# Fitting a nanobody to a RelE/ParE family toxin

An exposed protein loop poses a mixed chemical problem. Its nonpolar side chains offer surface to bury, but covering them also strips water from backbone groups, which then need new hydrogen-bond partners. The site considered here, on a bacterial RelE/ParE family toxin from a type II toxin-antitoxin system, combined such a loop with neighboring strands and charged helical residues.

Toxin sequence: MFAVVFTRQAKEDLRRLDKPIAQRVLNKIRWLAENISNITPQPLTGPWQGVYKLRVGPYRVLYTLQTQEQQITILLIRHRSEVYKT

Starting nanobody (VHH) sequence: QVQLVESGGRLVQTGGSLRLSCAASGDIHSINTMGWFRQAPGKEREFVAAINWFSGSTYYADSVAGRFTISRDNAKNTVALQMNSLKPEDTAIYYCAAHRLGNLGGTYDYWGQGTQVTVSS

This is the structural model for those sequences.
Amino acid sequence: MFAVVFTRQAKEDLRRLDKPIAQRVLNKIRWLAENISNITPQPLTGPWQGVYKLRVGPYRVLYTLQTQEQQITILLIRHRSEVYKT
Amino acid sequence: QVQLVESGGRLVQTGGSLRLSCAASGDIHSINTMGWFRQAPGKEREFVAAINWFSGSTYYADSVAGRFTISRDNAKNTVALQMNSLKPEDTAIYYCAAHRLGNLGGTYDYWGQGTQVTVSS
């Protein structure tokens, strides 16, 4: 199971969410950490290359992988309307 | 705010090598990605290479893949571009750029002043 680390911005994003939504996001991040070895992460483009997104209802969790360290770093948690549009 | 300062641009012969450096200062914890762009006279600025600040993953334009290597030194908040097998078409002003974590768009937020690379025949 991968370790999960949150950036300062991701912690702030999480604190701004309504508690039920924050719990859904945390549950999905836990699921991600348990299952990352068996899924194909959804990549982003442009300056976000190397960053992946995880869907949680209308929210997106942006994260990176440090595979050698078996670590997931959570960068941002934002509503889909705010996330990078290609 | 993030400030970027490039160094290392100079005149070099075809087939030669050159290493560019970019020092970042200020609110460095806000950086998601750092990269290099270049602009030749009369042409649009084009992407060269980028490195993700968190994962260390690297990305290259097709025109430089296999010849250029981007790397970072987190301890010194610097990014380097090692350029090998240089060609006259690599002649350009090279810009260091940084993408801020809070910018959800597809554009880079901070830019250096540029450093001239000239590759002679």

All structures and binding outcomes here were computed, and none was measured in an experiment. Numbering is sequential along each chain and follows no antibody scheme. Target residues are marked as the toxin's; all others belong to the nanobody.

In the starting model, N32 and T33 of CDR1 and H99, L101, L104, G105 and Y108 of CDR3 gathered around toxin P47 and W48. From CDR2, F54 reached toxin T7, Q66 and L75, while Y59 lay against toxin Q49 and G50. Each design was made from the current lead, initially this nanobody, and compared with it.

## 1. H99Y+G105A

H99Y+G105A was predicted to be severely damaging. H99 had rested against toxin P47 and W48, and the backbone of G105 had hydrogen-bonded to that same tryptophan. Both mutations added bulk near the toxin loop, suggesting crowding, but the variant could not be placed reliably enough to show new contacts.

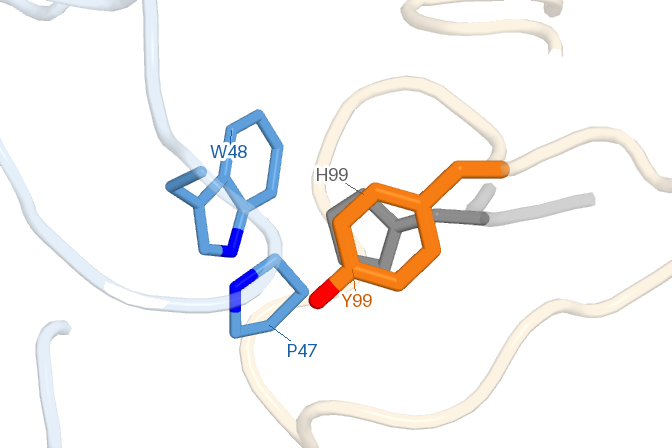
H99Y beside toxin P47 and W48, with the old side chain in gray, the new one in orange and the toxin residues in blue. Dashes in these pictures mark polar contacts in a single prediction; some don't hold up in repeat predictions, and the text doesn't count them.

## 2. G105L+Y108V

With G105L+Y108V, the modelled interaction became much weaker. Leucine replaced the flexible glycine beside toxin W48, and valine removed the aromatic ring that had lain against toxin P47. No dependable binding geometry emerged, so a strained CDR3 and a loss of packing were both possible causes.

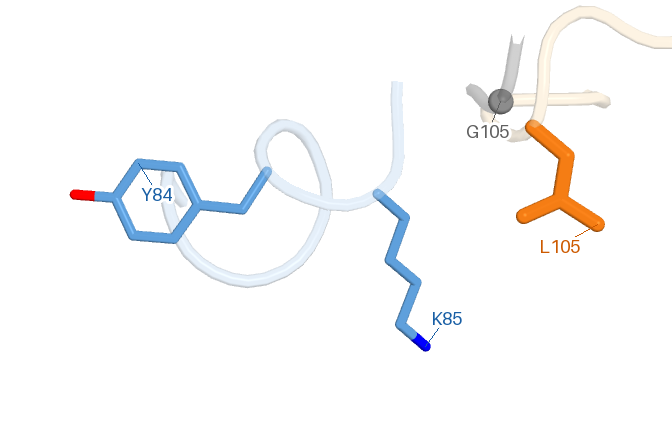
G105L shown with toxin Y84 and K85.

## 3. H99Y

H99Y alone was strongly disfavored by the calculation. Histidine had fitted against toxin P47 and W48, whereas tyrosine left the complex uncertain. Its longer ring system probably needed more room than the position offered. This mutation was enough to account for the result of design 1, leaving the effect of G105A unknown.

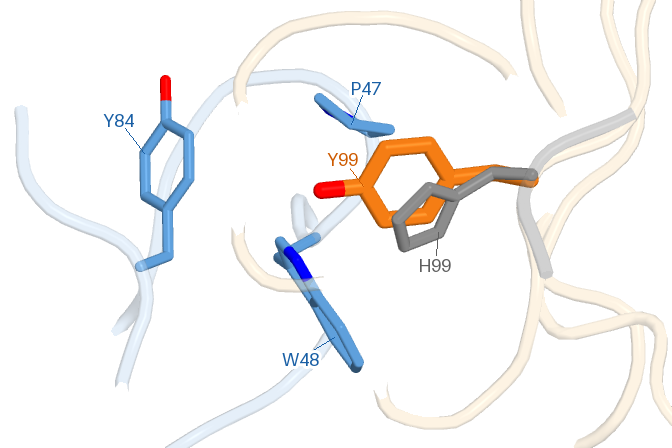
H99Y laid onto the earlier design's pose, with toxin P47, W48 and Y84.

## 4. G105M+Y108K

G105M+Y108K greatly weakened the modelled interaction. A long side chain replaced the glycine that had bonded to toxin W48, and a flexible, charged lysine replaced the ring on toxin P47. Their new contacts could not be determined. As in design 2, the two positions changed together, so neither could be blamed alone.

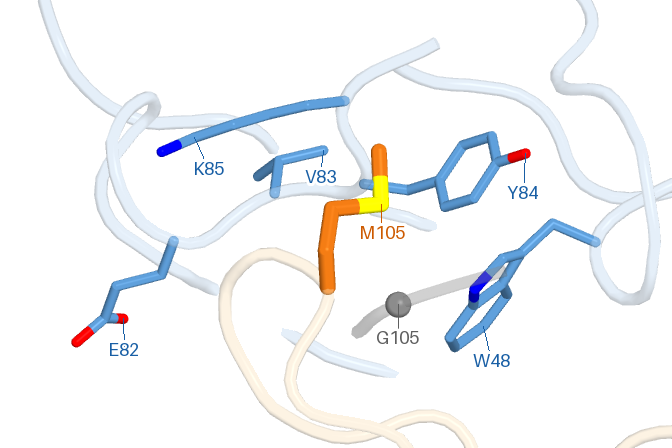
G105M superimposed on the earlier design's pose, near toxin W48, E82, V83, Y84 and K85.

## 5. N32L+H99V

N32L+H99V was predicted to be tolerated, without displacing the current lead. L32 gave up asparagine's hydrogen bond to the toxin P47 backbone, but stayed against toxin W48 and reached toxin V51. V99 kept contact with toxin P47 and lost toxin W48.

Elsewhere, N52 gained a hydrogen bond to the toxin Q49 backbone and L101 met toxin T7, while Y59 lost its packing against toxin G50 and G105 its bond to toxin W48. Gains and losses appeared to balance. Set beside design 3, this suggested that position 99 accepted a smaller side chain more readily than a larger one.

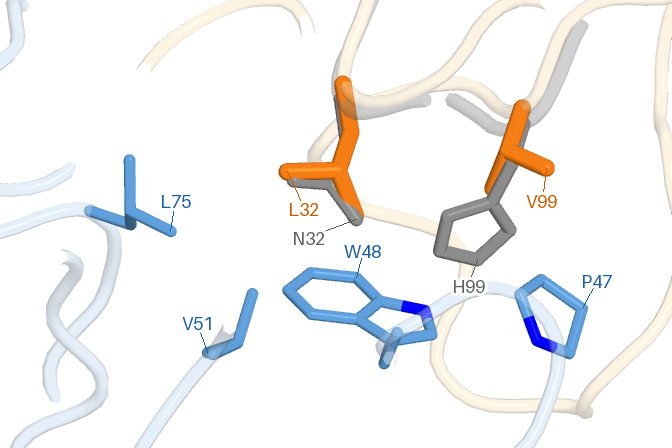
N32L+H99V among toxin P47, W48, V51 and L75.

## 6. T58A

T58A left the modelled interaction about the same and was not kept. Neither threonine nor alanine at this CDR2 position made a persistent contact with the toxin, consistent with a side chain that contributed little directly.

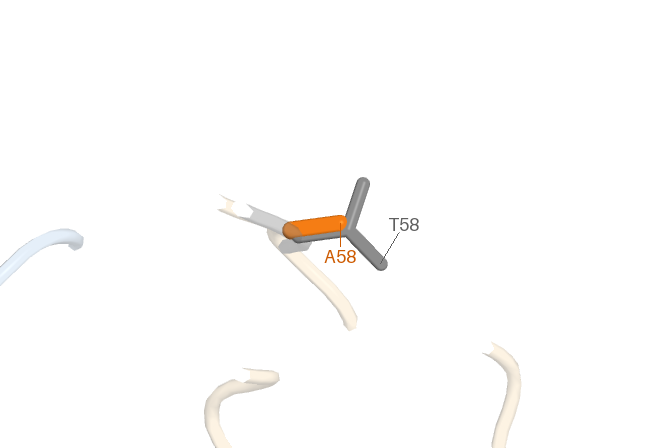
T58A, with no toxin residue close enough to be drawn.

## 7. F54Y+G106L

The calculation strongly disfavored F54Y+G106L. F54 had lain against toxin T7 and L75, with a backbone hydrogen bond to toxin Q66, while G106 had only grazed toxin P47. The variant had no trustworthy placement. An added hydroxyl can be costly to bury, and replacing glycine can restrict a loop's shape, but this pair could not distinguish those explanations.

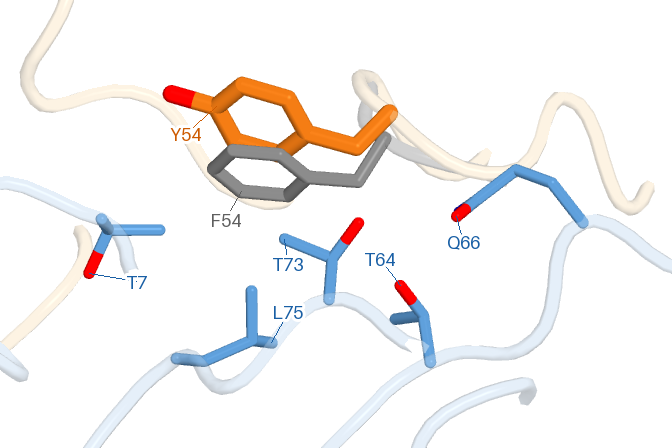
F54Y laid onto the earlier design's pose, with toxin T7, T64, Q66, T73 and L75.

## 8. H99Y+L104N

H99Y+L104N was predicted to be highly damaging. L104 had made contact with toxin W48, E82 and V83, and polar asparagine seemed a poor match for the tryptophan and valine. However, the new arrangement was unresolved, and H99Y had already caused a large predicted loss by itself, so little could be learned about position 104.

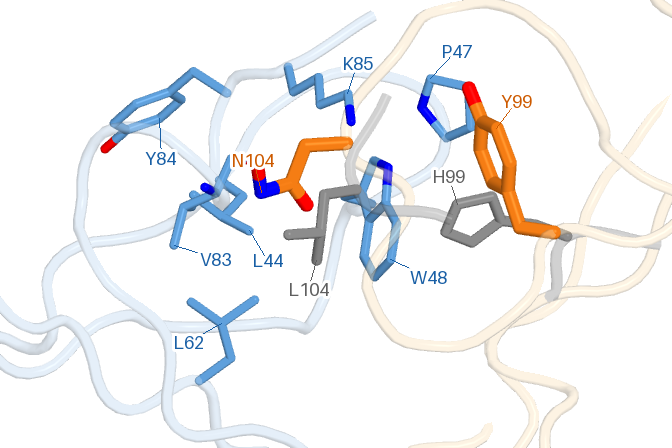
H99Y+L104N with toxin residues including P47, W48, V83 and Y84.

## 9. N52D+Y108H

The modelled interaction became far weaker with N52D+Y108H. N52 had sat at the edge of contact with toxin Q49, V51 and T64, none of which offered a positive charge to balance aspartate. Histidine also presented a smaller, more polar ring than the tyrosine on toxin P47. With no reliable complex to inspect, either could have been responsible.

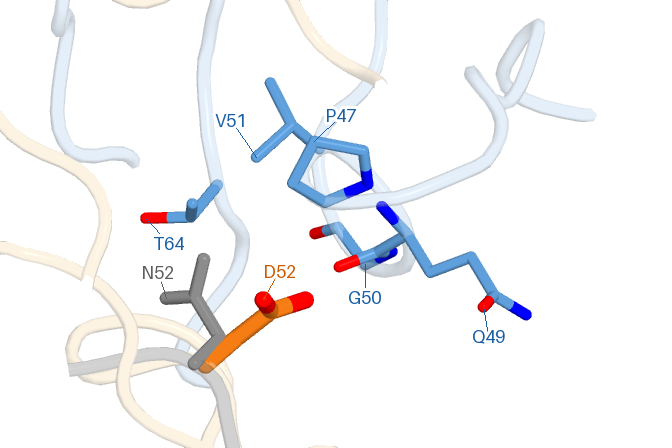
N52D overlaid on the earlier design's pose, near toxin P47, Q49, G50, V51 and T64.

## 10. H29E+T33S

H29E+T33S was predicted to be advantageous and became the current lead. H29 had made no lasting contact, whereas E29 formed a salt bridge with toxin R8. S33 retained threonine's hydrogen bond to the toxin P47 backbone while shedding a methyl group. The new charge pair was the more visible explanation, although a better fit of serine could also have contributed.

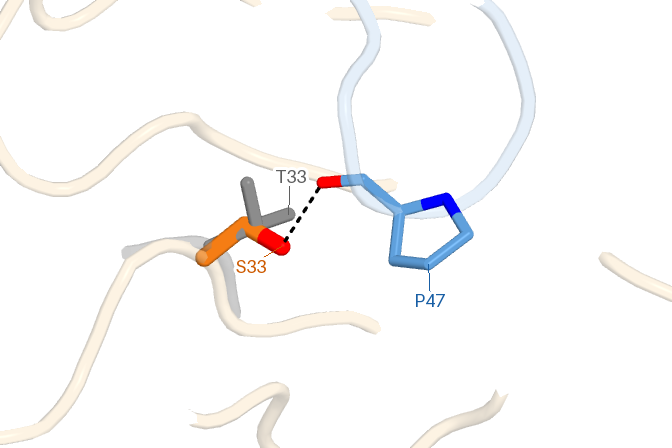
T33S beside toxin P47.

## 11. L101E+G106L

L101E+G106L was heavily disfavored by the calculation. L101 had nestled against toxin W48 and L75, a nonpolar setting where a carboxylate would probably be costly to bury. The variant's contacts remained uncertain, and G106L, on the fringe of toxin P47, was also a suspect because it had appeared in design 7.

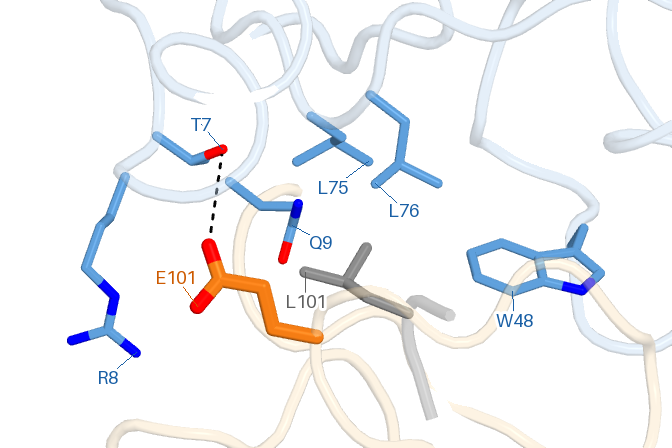
L101E with toxin T7, R8, Q9, W48, L75 and L76.

## 12. E29D+N32D

E29D+N32D made the modelled interaction much weaker. The first mutation shortened the acid paired with toxin R8. The second put a charge beside toxin W48 and removed the amide of a residue that had hydrogen-bonded to the toxin P47 backbone. Ionized aspartate cannot donate a side-chain hydrogen bond to a carbonyl, a plausible cause, though no convincing complex was obtained to check it.

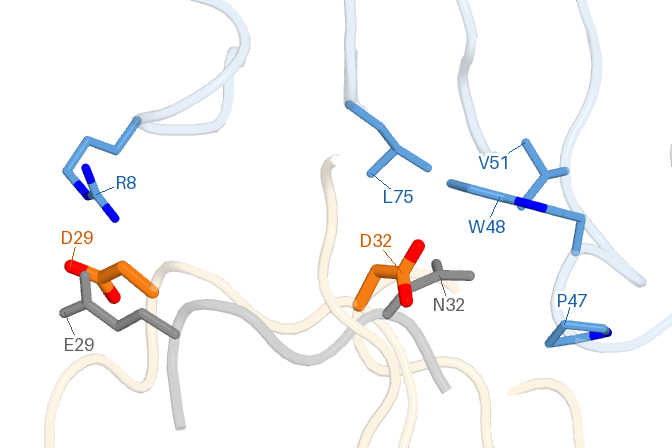
E29D+N32D with toxin R8, P47, W48, V51 and L75.

## 13. S33L+G102L

For S33L+G102L, the predicted damage was large. S33 had bonded to the toxin P47 backbone, and G102 had just brushed toxin R78. Neither leucine could be located with confidence. Since both serine and threonine had served at position 33, exchanging a small hydroxyl-bearing residue for a bulky hydrocarbon was a likely problem, but G102L may have shared the blame.

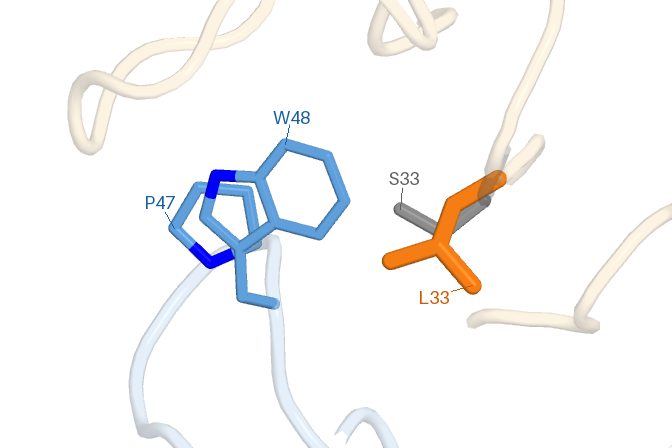
S33L next to toxin P47 and W48.

## 14. T107V

T107V was neither favored nor disfavored by the calculation, and the current lead stood. Threonine's marginal contact with toxin P47 disappeared with the similarly shaped valine, while L104 gained contact with toxin L76. The hydroxyl at position 107 therefore seemed dispensable.

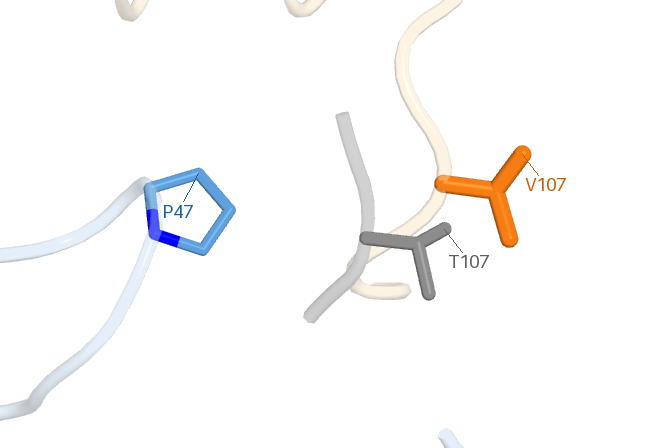
T107V shown with toxin P47.

## 15. E29S

E29S was predicted to be tolerated but brought no gain, so glutamate stayed. The salt bridge to toxin R8 gave way to a hydrogen bond from serine to the same arginine. A neutral acceptor apparently served about as well as an acid, which cautioned against crediting design 10 to charge alone.

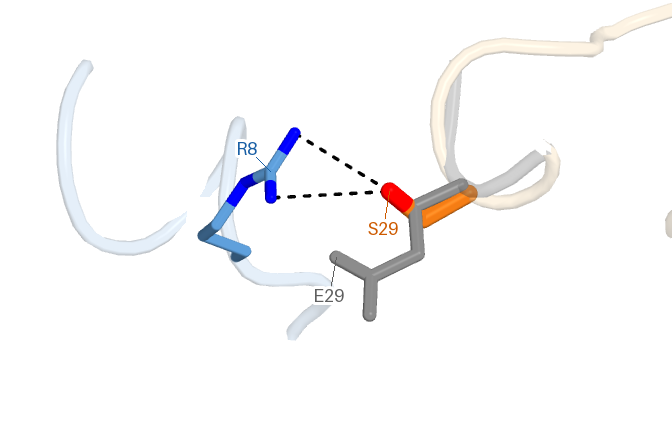
E29S beside toxin R8.

## 16. G102D+D109E

With G102D+D109E, the modelled interaction grew stronger, and both mutations entered the current lead. G102 had skimmed toxin R78, and D102 made only glancing contact with toxin Q9 and R78. Position 109 had no consistent toxin contact before or after. Attraction between the new acid and the arginine was conceivable, but the contacts did not explain the gain, and neither mutation was tested alone.

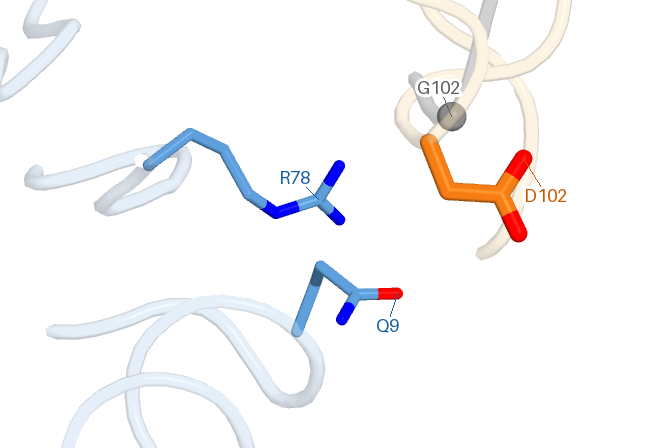
G102D near toxin Q9 and R78.

## 17. F54Y

F54Y alone produced essentially no change in the modelled interaction and was not carried forward. Tyrosine preserved the packing against toxin T7 and L75 and the backbone hydrogen bond to toxin Q66, and it added contact with toxin T64. Either ring thus seemed to fit. This pointed toward G106L as the trouble in design 7, although the surrounding sequence had since changed.

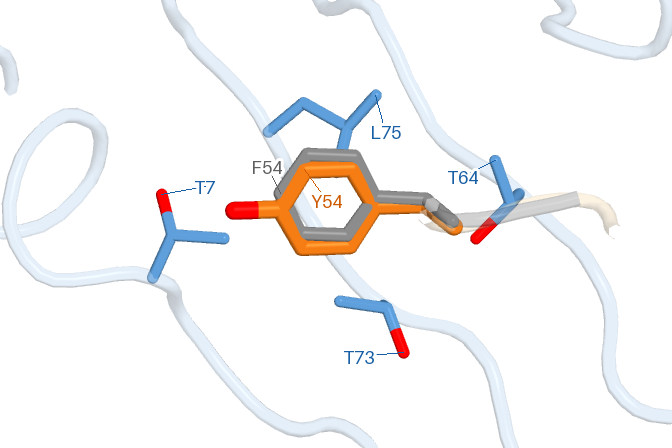
F54Y with toxin T7, T64, T73 and L75.

## 18. N32F+Y59T

N32F+Y59T was predicted to be severely damaging. In the current lead, N32 had bonded to the toxin P47 backbone and leaned on toxin W48. Y59 had by then spread across toxin G46, P47 and Q49, hydrogen-bonding to the backbone of that glycine. The variant found no well-defined position. Phenylalanine may have been too bulky where leucine had been tolerated, or threonine too short to replace tyrosine.

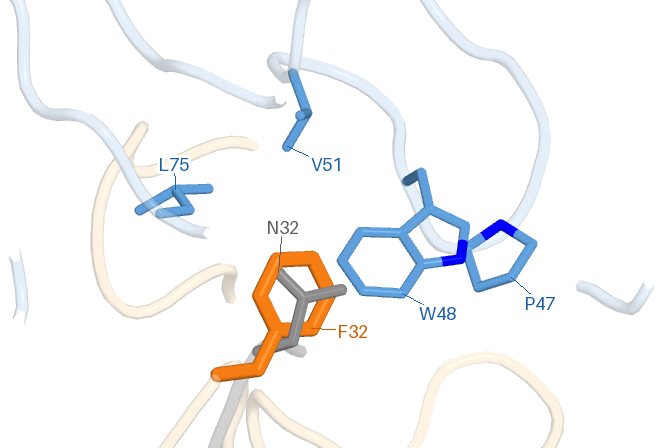
N32F among toxin P47, W48, V51 and L75.

## 19. T58A

T58A, made on the updated background, was favored by the calculation and became the current lead. Both threonine and alanine made only faint contact with toxin Q49, and neighboring Y59 lost its hydrogen bond to the toxin G46 backbone. These contacts did not account for the improvement. The same mutation had been neutral in design 6, suggesting that its effect depended on the rest of the sequence.

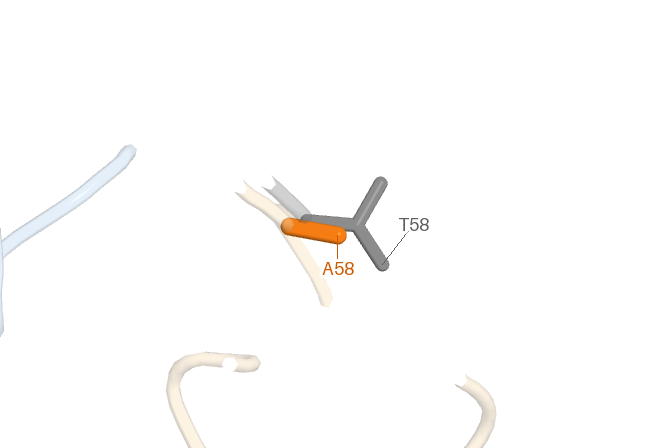
Close-up of T58A, with no toxin residue near enough to be drawn.

## The final design and what the toxin asked of a binder

Design 19 was the best overall, carrying H29E+T33S+T58A+G102D+D109E. Its modelled interaction was much stronger than that of the starting nanobody, and its interface was predicted with confidence.

Final nanobody sequence: QVQLVESGGRLVQTGGSLRLSCAASGDIESINSMGWFRQAPGKEREFVAAINWFSGSAYYADSVAGRFTISRDNAKNTVALQMNSLKPEDTAIYYCAAHRLDNLGGTYEYWGQGTQVTVSS

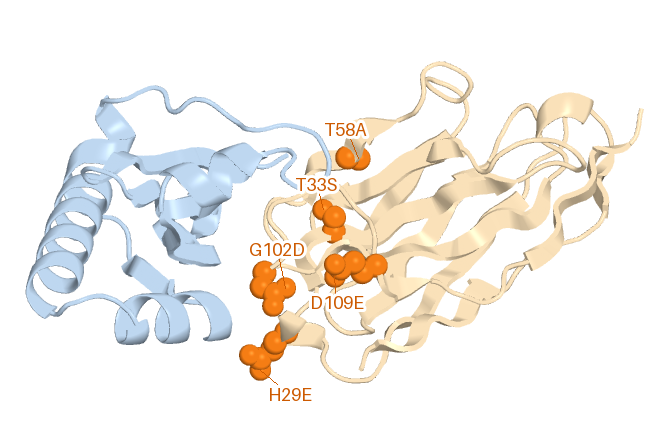
The whole final complex, with the toxin in pale blue, the nanobody in pale orange and the side chains that differ from the start as orange spheres.

The predictions favored a binder that covered the rings of toxin P47 and W48 while satisfying the loop's backbone. H99 touched both residues, Y59 and Y108 lay against the proline, and N32 and L101 met the tryptophan. Small polar residues supplied the hydrogen bonds: N32, S33 and N52 to the backbone of toxin P47, and S55 to that of toxin Q49.

Around this center, the favored designs kept an aromatic ring at position 54 against toxin T7, T64 and L75, with tyrosine serving as well as phenylalanine. They also kept leucines at 101 and 104, both finally touching toxin L76, with L104 extending to toxin R78, E82 and V83. At the rim, acidic or hydrogen-bond-accepting side chains suited toxin R8. In the final model its salt bridge came from D27, with E29 resting against the arginine.

The clearest mutation to avoid, according to the predictions, was tyrosine at position 99, where a compact side chain fitted better. The calculation also disfavored designs that enlarged G105 or G106, replaced Y59 or Y108, put an acid at 32, 52 or 101, or introduced phenylalanine at 32 or leucine at 33. Those warnings all came from paired mutations, so they were less certain for any single position.